Student: A glutamate sits among hydrophobic residues on a helix of our target, a PqqD family protein from Desulfosporosinus. How does an antibody Fv approach that site?

The target sequence is: MTFKIKLKTGFFKTQPYDLILGKGQIILTPLEDNYDRCLVINGEDLQAIWIIIRNVSAELEIMTATNSYIASFTDHTYLEEVSIVLAKEFGRKVILQDEF

The starting Fv is: VH: EVKLVESGGGLVQPGGSLKLSCAASGITFDESSMSWVRQTPEKRLEWVAYIGFVFGFKYYPDTVKGRFTISRDNAKNSLYLQMSSLRSEDTAMYYCARAEFDEDYGLFMDVWGAGTTVTVSS VL: DIQMTQSPSSLSASLGGKVTITCKASQDIDNYLAWYQHKPGKGPRLLIQYASTLRPDIPSRFTGSGSGRDYSFSISNLEPEDIAIYYCLQYKNYYTFGGGTQLEIK

Here is the predicted structure of the unmutated complex.
Amino acid sequence: MTFKIKLKTGFFKTQPYDLILGKGQIILTPLEDNYDRCLVINGEDLQAIWIIIRNVSAELEIMTATNSYIASFTDHTYLEEVSIVLAKEFGRKVILQDEF
Amino acid sequence: EVKLVESGGGLVQPGGSLKLSCAASGITFDESSMSWVRQTPEKRLEWVAYIGFVFGFKYYPDTVKGRFTISRDNAKNSLYLQMSSLRSEDTAMYYCARAEFDEDYGLFMDVWGAGTTVTVSS
Amino acid sequence: DIQMTQSPSSLSASLGGKVTITCKASQDIDNYLAWYQHKPGKGPRLLIQYASTLRPDIPSRFTGSGSGRDYSFSISNLEPEDIAIYYCLQYKNYYTFGGGTQLEIK
Repeated sequence: MTFKIKLKTGFFKTQPYDLILGKGQIILTPLEDNYDRCLVINGEDLQAIWIIIRNVSAELEIMTATNSYIASFTDHTYLEEVSIVLAKEFGRKVILQDEF
Repeated sequence: EVKLVESGGGLVQPGGSLKLSCAASGITFDESSMSWVRQTPEKRLEWVAYIGFVFGFKYYPDTVKGRFTISRDNAKNSLYLQMSSLRSEDTAMYYCARAEFDEDYGLFMDVWGAGTTVTVSS
Repeated sequence: DIQMTQSPSSLSASLGGKVTITCKASQDIDNYLAWYQHKPGKGPRLLIQYASTLRPDIPSRFTGSGSGRDYSFSISNLEPEDIAIYYCLQYKNYYTFGGGTQLEIK
């Protein structure tokens, strides 16, 4: 299942990506500047996925032993479907961050 | 066999409150997303609330946001709609519906109850 | 918000005939469209999901098609039990129903 997101690629920079979920994998595919490679994160390498609810937006923080990826939703309506798929694929590794 | 039964409808004055219930059977309720949808006297269908099962995310259209609250009790296989600050335009038949998720087909309402009537009139 | 324009609002047809109902979305909904049948005293019945996928217990004389913003629903070999109100639903971004189509059999 594919969702449109913005991936943090630098301290002040985000880029549009497709987030593809399924088959125990997270795949991040760039939509622009086709010289960027897709990223494949297997479930066995995944430590945690944090769902972070902001006032008008939501973020995923995808954590591996070596990297952390921050994806923000360009459309808030995806959050419910994303949460269902993430829980099904990755179970207890999926964590909703409580507000302060 | 999946069955959804709404109750709690009735006559109420403008500005009043009412709580609807939906009893579910034949489904794994704690793994089911649920919605309330209403049919107006003009025969228009309007979605009014959604609640998820993973984290319990709640969604409402602007027409009822702040006035309606959806909730669920998984131990009782029950869905609720707390309605407050009721208006004449809230007069409708209210349906409980299960939203099915399919990763190819999306998140759509596949099973509905027979409805309960709410009339808001002075 | 995504608006749905359903046409016609009512229609009348003969037994054994064919009817077509259309829904137009205000933006691309990527086939996230369902069709419902609604009869008095009952809840709506899901006929078609994802624009064209028929539910298992629904007769093949019900069909759905379309893409993007433009969708169609047809009933062939009309039967008396097809008298109902029919609704489309977009479910790409929250939920929006079409205005409904009352089918009469003459």

Tutor: Every structure and binding effect here is predicted, and none is measured. Numbering runs sequentially along each chain. The glutamate is target Glu80. Heavy-chain CDR-H2 covers it and nearby helix and strand residues, CDR-H3 meets the same helix, and light-chain CDR-L3 reaches the preceding loop.

Student: Light-chain Tyr94 rests against target Thr77 in that loop. What does Tyr94→Ser do?

Tutor: Predicted binding is essentially unchanged, so the start remains the running best. Serine makes no lasting contact, suggesting that the ring contributes little at this stage.

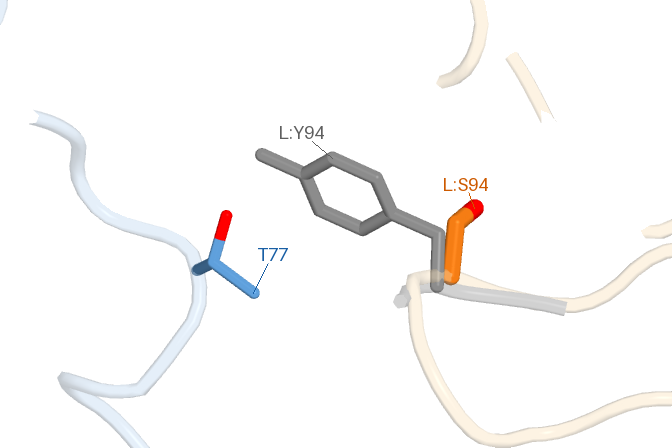
Light-chain Tyr94→Ser beside target Thr77, with the old side chain gray, the new one orange and the target blue. Each close-up shows one of several predicted models, with close polar atoms joined by dashes; only those that persist from model to model count as bonds in the text.

Student: And heavy-chain Phe53→Leu + light-chain Tyr94→Gly? The original rings touch target Ile84 and Thr77, respectively.

Tutor: This candidate underperforms badly in silico and is dropped. It cannot be placed reliably on the target, so contacts offer no explanation, and neither edit can be blamed alone.

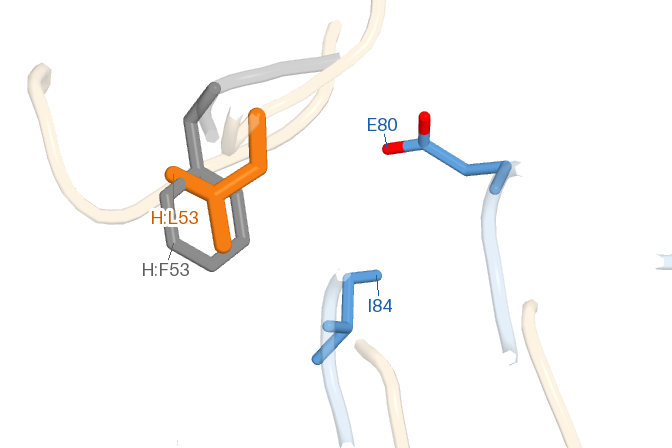
Heavy-chain Phe53→Leu with target Glu80 and Ile84.

Student: What about heavy-chain Phe55→Leu + Phe57→His? The first ring meets target Ile51, Ser83, Val94 and Leu96; the second meets Ile53, Leu79 and Leu96.

Tutor: The pair is predicted to weaken binding greatly and is discarded. No dependable complex emerges. Perhaps a smaller side chain and a more polar one together cover this hydrophobic patch poorly.

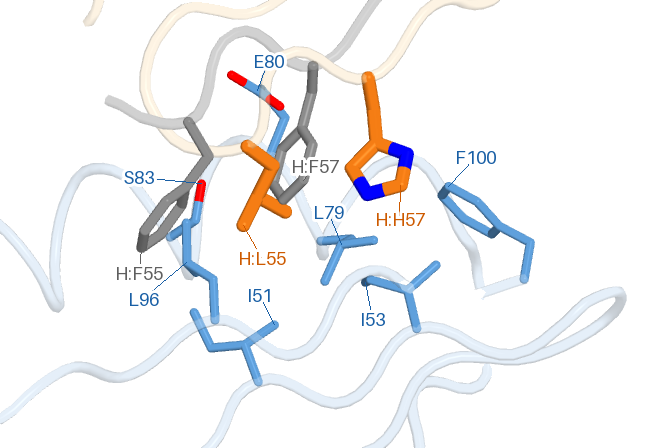
Heavy-chain Phe55→Leu + Phe57→His with target Ile51, Ile53, Leu79 and Leu96.

Student: Heavy-chain Ser33, in CDR-H1, grazes target Glu80 and Ile84, while CDR-H3 Phe101 lies against target Met1, Glu81, Ile84 and Val85. How does Ser33→Ala + Phe101→Ile fare?

Tutor: It is computed to be unfavorable and is not kept. Isoleucine retains those neighbors, but alanine has no stable contact, and heavy-chain Glu103 loses its salt bridge to target Lys88, which may contribute.

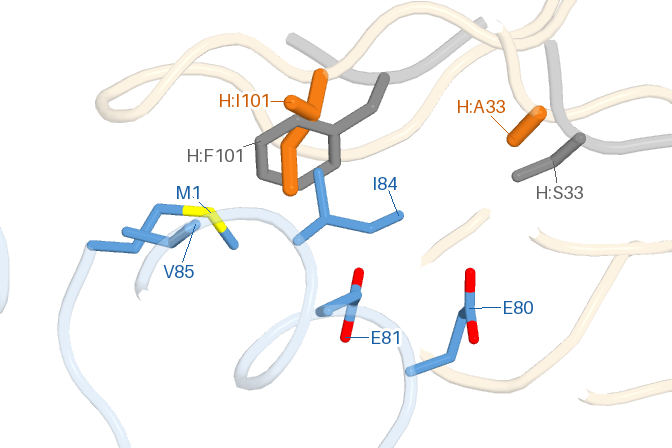
Heavy-chain Ser33→Ala + Phe101→Ile with target Met1, Glu80, Glu81, Ile84 and Val85.

Student: Consider heavy-chain Gly52→Thr + Leu107→Ser. The CDR-H2 glycine just reaches target Glu80, and the CDR-H3 leucine leans on target Glu81.

Tutor: That is predicted to impair binding severely, so the start stands. The binding geometry is uncertain; crowding at the glycine and lost leucine packing are both possible causes.

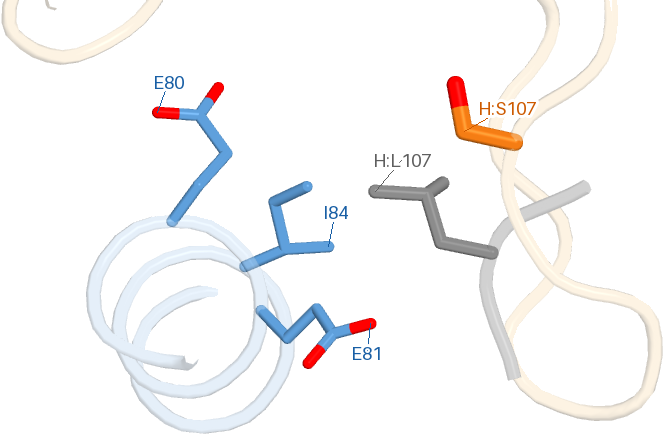
Heavy-chain Leu107→Ser with target Glu80, Glu81 and Ile84.

Student: Heavy-chain Tyr50, in CDR-H2, presses against target Glu80 and hydrogen-bonds to it. What happens with Tyr50→Thr?

Tutor: It is predicted to improve binding and becomes the running best. Threonine has no persistent target contact, but heavy-chain Tyr59 now hydrogen-bonds to Glu80. Removing the ring plausibly lets the glutamate reach a better-placed partner.

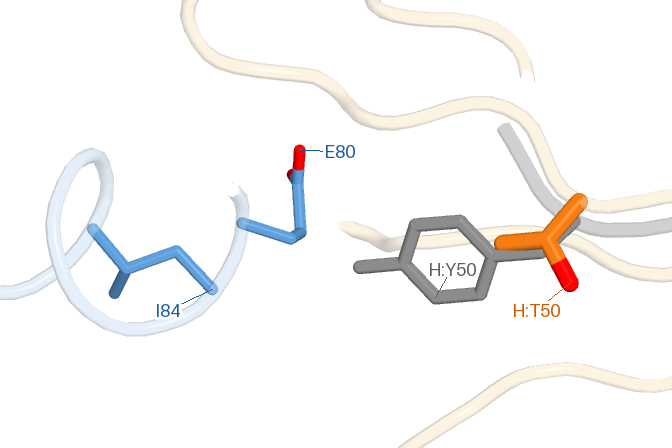
Heavy-chain Tyr50→Thr with target Glu80 and Ile84.

Student: On that background, what about heavy-chain Phe57→Ile + light-chain Lys92→Ile? The ring covers target Ile53, Leu79 and Leu96; the CDR-L3 lysine has no regular partner.

Tutor: This candidate outperforms the running best in silico, and both edits carry forward. Heavy-chain Ile57 keeps target Ile53 and Leu96, while light-chain Ile92 settles against target Tyr78. Light-chain Asp30 gains a salt bridge to target Lys4, and light-chain Tyr94 a hydrogen bond to target His76. Broader light-chain engagement may explain the gain, though neither edit is isolated.

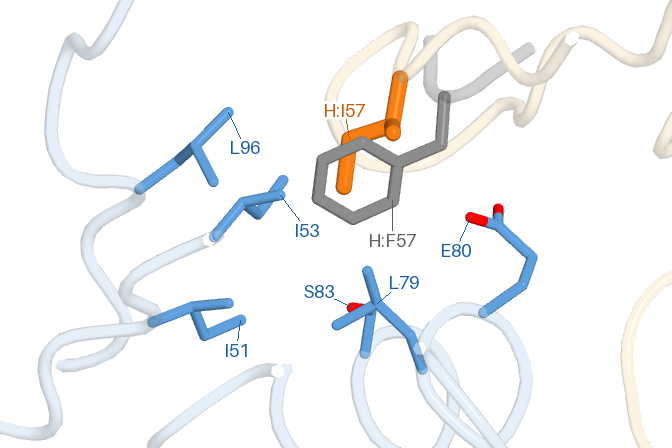
Heavy-chain Phe57→Ile with target Ile51, Ile53, Leu79 and Leu96.

Student: How about heavy-chain Gly52→Ala + Phe101→Trp? The glycine brushes target Glu80, and the phenylalanine meets target Met1, Glu81, Ile84 and Val85.

Tutor: The pair is computed to be strongly unfavorable and is set aside. Tryptophan adds target Lys88 and alanine presses on Glu80, but heavy-chain Tyr59 loses its hold on that glutamate, and heavy-chain Ile57 leaves target Ile53. Added bulk seems to displace useful contacts.

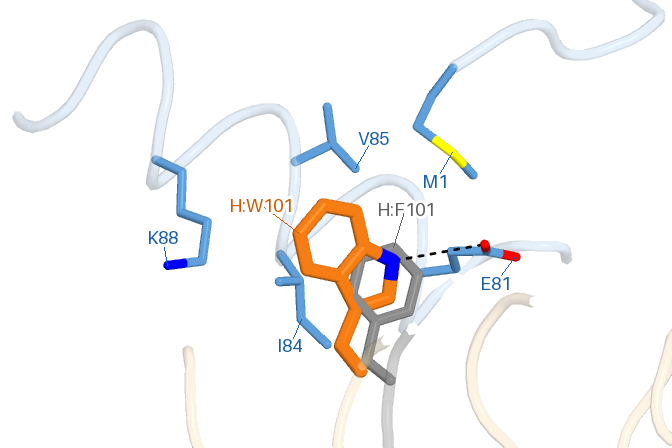
Heavy-chain Phe101→Trp with target Met1, Glu81, Ile84, Val85 and Lys88.

Student: Heavy-chain Val54 touches target Ile84, and light-chain Ile92 touches target Tyr78. What follows from Val54→Ala + Ile92→Gly?

Tutor: These edits are predicted to weaken binding, so neither stays. Alanine reaches target Ser83 and Ile84, but glycine only skims Thr77, and the salt bridge to target Lys4 disappears. A looser light-chain grip is a plausible cause.

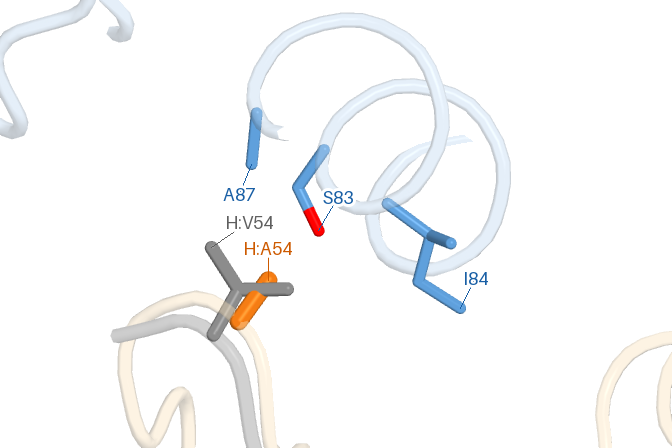
Heavy-chain Val54→Ala with target Ser83, Ile84 and Ala87.

Student: And heavy-chain Tyr59→Lys + light-chain Asn93→Ser? The tyrosine lies on target Leu79 and Glu80, hydrogen-bonding to the latter; the asparagine contacts target Asp75 and Thr77.

Tutor: Computed binding is about level, and the running best stands. Lysine moves to target His76, while serine and light-chain Ile92 hydrogen-bond to the target backbone at Asp75 and Tyr78, respectively. Those gains may offset the bonds lost to target Glu80 and His76.

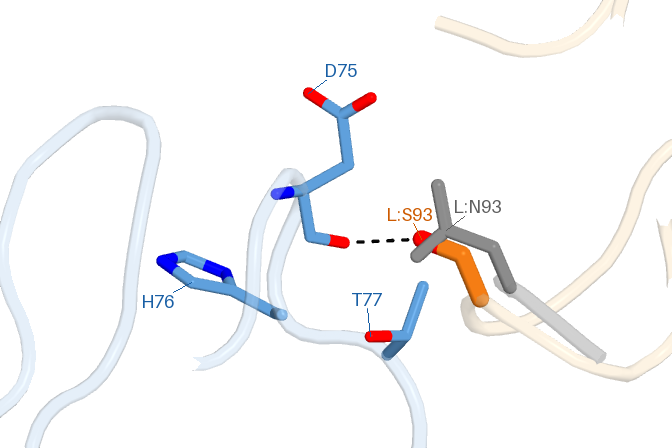
Light-chain Asn93→Ser with target Asp75, His76 and Thr77.

Student: What of heavy-chain Leu107→Val + light-chain Tyr91→Thr? The leucine spans target Glu80 and Glu81, and the CDR-L3 tyrosine grazes Glu81.

Tutor: The candidate underperforms in silico and is dropped. Valine reaches only Glu81, threonine makes no lasting contact, and light-chain links to target Lys4 and Tyr78 vanish. The shorter side chains may support the helix less well.

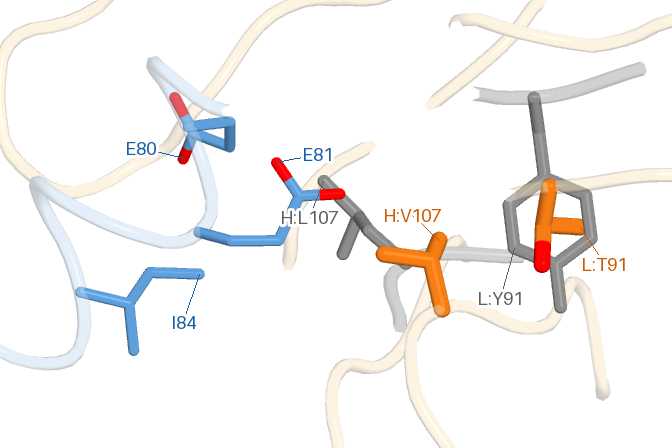
Heavy-chain Leu107→Val + light-chain Tyr91→Thr with target Glu80, Glu81 and Ile84.

Student: Heavy-chain Tyr59→Phe removes just the hydroxyl that bonds to target Glu80. What is the effect?

Tutor: It is predicted to impair binding, so tyrosine stays. The ring still meets target Leu79 and Glu80, but its hydrogen bond goes, as do light-chain contacts with target Lys4, His76 and Tyr78. A new bond from heavy-chain Ser33 to Glu80 apparently cannot compensate.

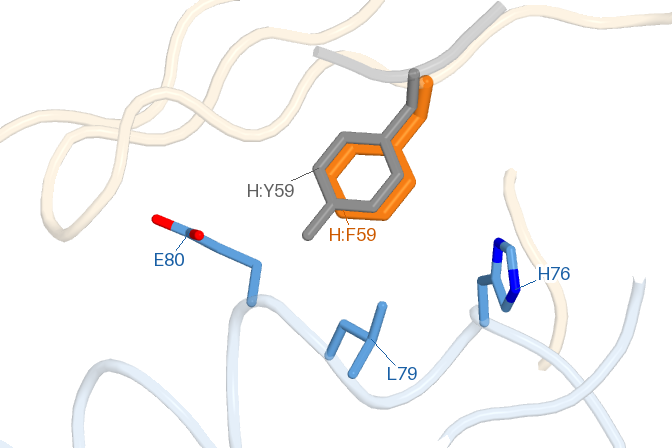
Heavy-chain Tyr59→Phe with target His76, Leu79 and Glu80.

Student: Take heavy-chain Phe101→Trp + Glu103→Ile. Both original residues touch target Met1; the ring also covers the helix, and the glutamate pairs with target Lys88.

Tutor: This is computed to be highly unfavorable and is discarded. Tryptophan hydrogen-bonds to target Glu81, but isoleucine cannot form the salt bridge, and light-chain links to target Lys4 and Tyr78 break. Lost charge pairing, excess bulk or both could be responsible.

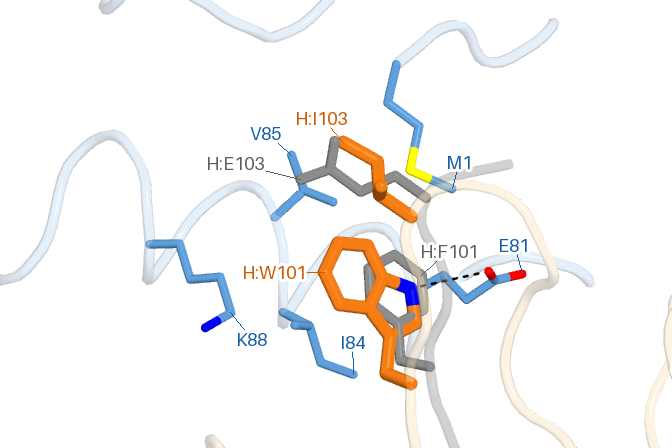
Heavy-chain Phe101→Trp + Glu103→Ile with target Met1, Glu81, Ile84, Val85 and Lys88.

Student: What about light-chain Asp30→Glu + Tyr95→Arg? The CDR-L1 aspartate pairs with target Lys4, and the CDR-L3 tyrosine has no stable contact.

Tutor: Together they are predicted to strengthen binding, giving a new running best. Light-chain Glu30 trades the salt bridge for packing against Lys4 and a hydrogen bond to target Tyr78, while arginine merely brushes target Glu81. Heavy-chain Ile57 gains target Leu79, and heavy-chain Tyr59 adds a bond to the backbone of target Glu80. The interface may simply seat better, though credit cannot be divided.

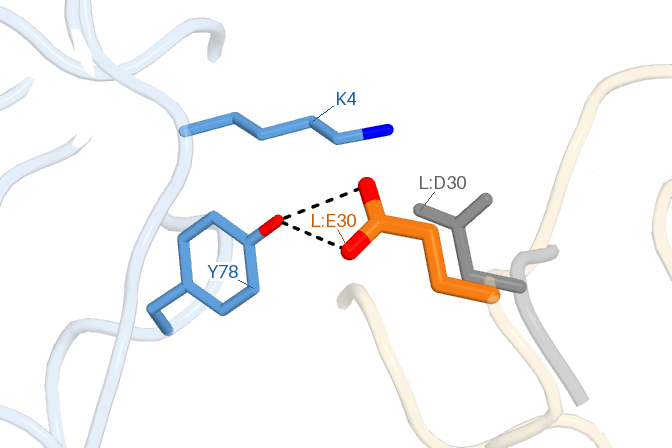
Light-chain Asp30→Glu with target Lys4 and Tyr78.

Student: And heavy-chain Gly52→Leu alone, where glycine lightly touches target Glu80?

Tutor: It underperforms by a wide margin in silico and is rejected. The antibody shifts, leucine only skims target Glu80 and Ser83, and the bond to the Glu80 backbone and the bridge to target Lys88 are lost. There is probably too little room here, consistent with the alanine and threonine candidates.

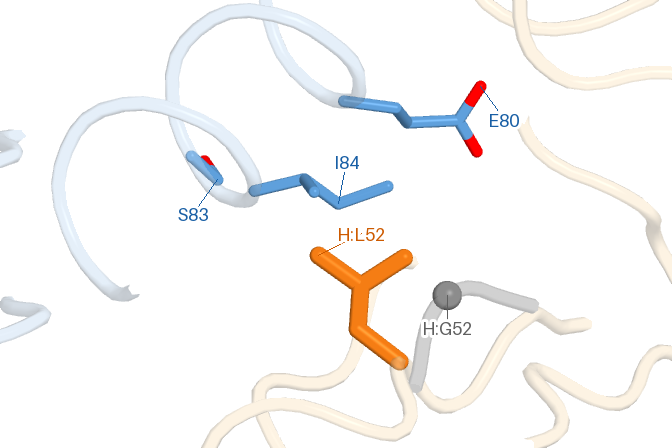
Heavy-chain Gly52→Leu with target Glu80, Ser83 and Ile84.

Student: Which design is best overall?

Tutor: The one carrying heavy-chain Tyr50→Thr + Phe57→Ile and light-chain Asp30→Glu + Lys92→Ile + Tyr95→Arg. It far outperforms the start in silico, with a confidently modelled interface.

Its sequence is: VH: EVKLVESGGGLVQPGGSLKLSCAASGITFDESSMSWVRQTPEKRLEWVATIGFVFGIKYYPDTVKGRFTISRDNAKNSLYLQMSSLRSEDTAMYYCARAEFDEDYGLFMDVWGAGTTVTVSS VL: DIQMTQSPSSLSASLGGKVTITCKASQDIENYLAWYQHKPGKGPRLLIQYASTLRPDIPSRFTGSGSGRDYSFSISNLEPEDIAIYYCLQYINYRTFGGGTQLEIK

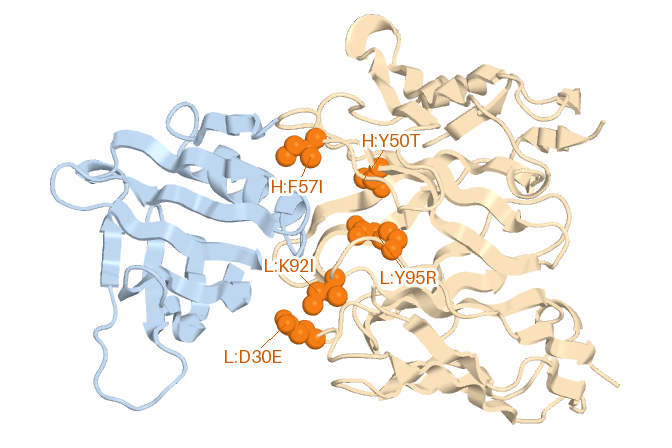
The final complex, with the target pale blue, the binder pale orange and side chains that differ from the start as orange spheres.

Student: So what does this target want from a binder?

Tutor: Around target Glu80, the predictions favor a hydrogen-bonding tyrosine at heavy-chain 59, threonine over tyrosine at 50, and glycine at 52. Single edits support each of these.

The other preferences rest on paired edits and are less certain. They favor hydrophobic cover: heavy-chain Phe55 and Ile57 on the target's strands, and heavy-chain Phe53, Val54, Phe101 and Leu107 along the helix bearing target Ile84. At the edges, they favor acidic heavy-chain Glu103 opposite target Lys88, with polar light-chain Glu30 and hydrophobic light-chain Ile92 sharing target Tyr78.

The predictions argue against adding bulk at heavy-chain 52 or removing the hydroxyl at 59. They also disfavor the combinations that put tryptophan or isoleucine at heavy-chain 101, or that shrink heavy-chain 53, 55 or 107.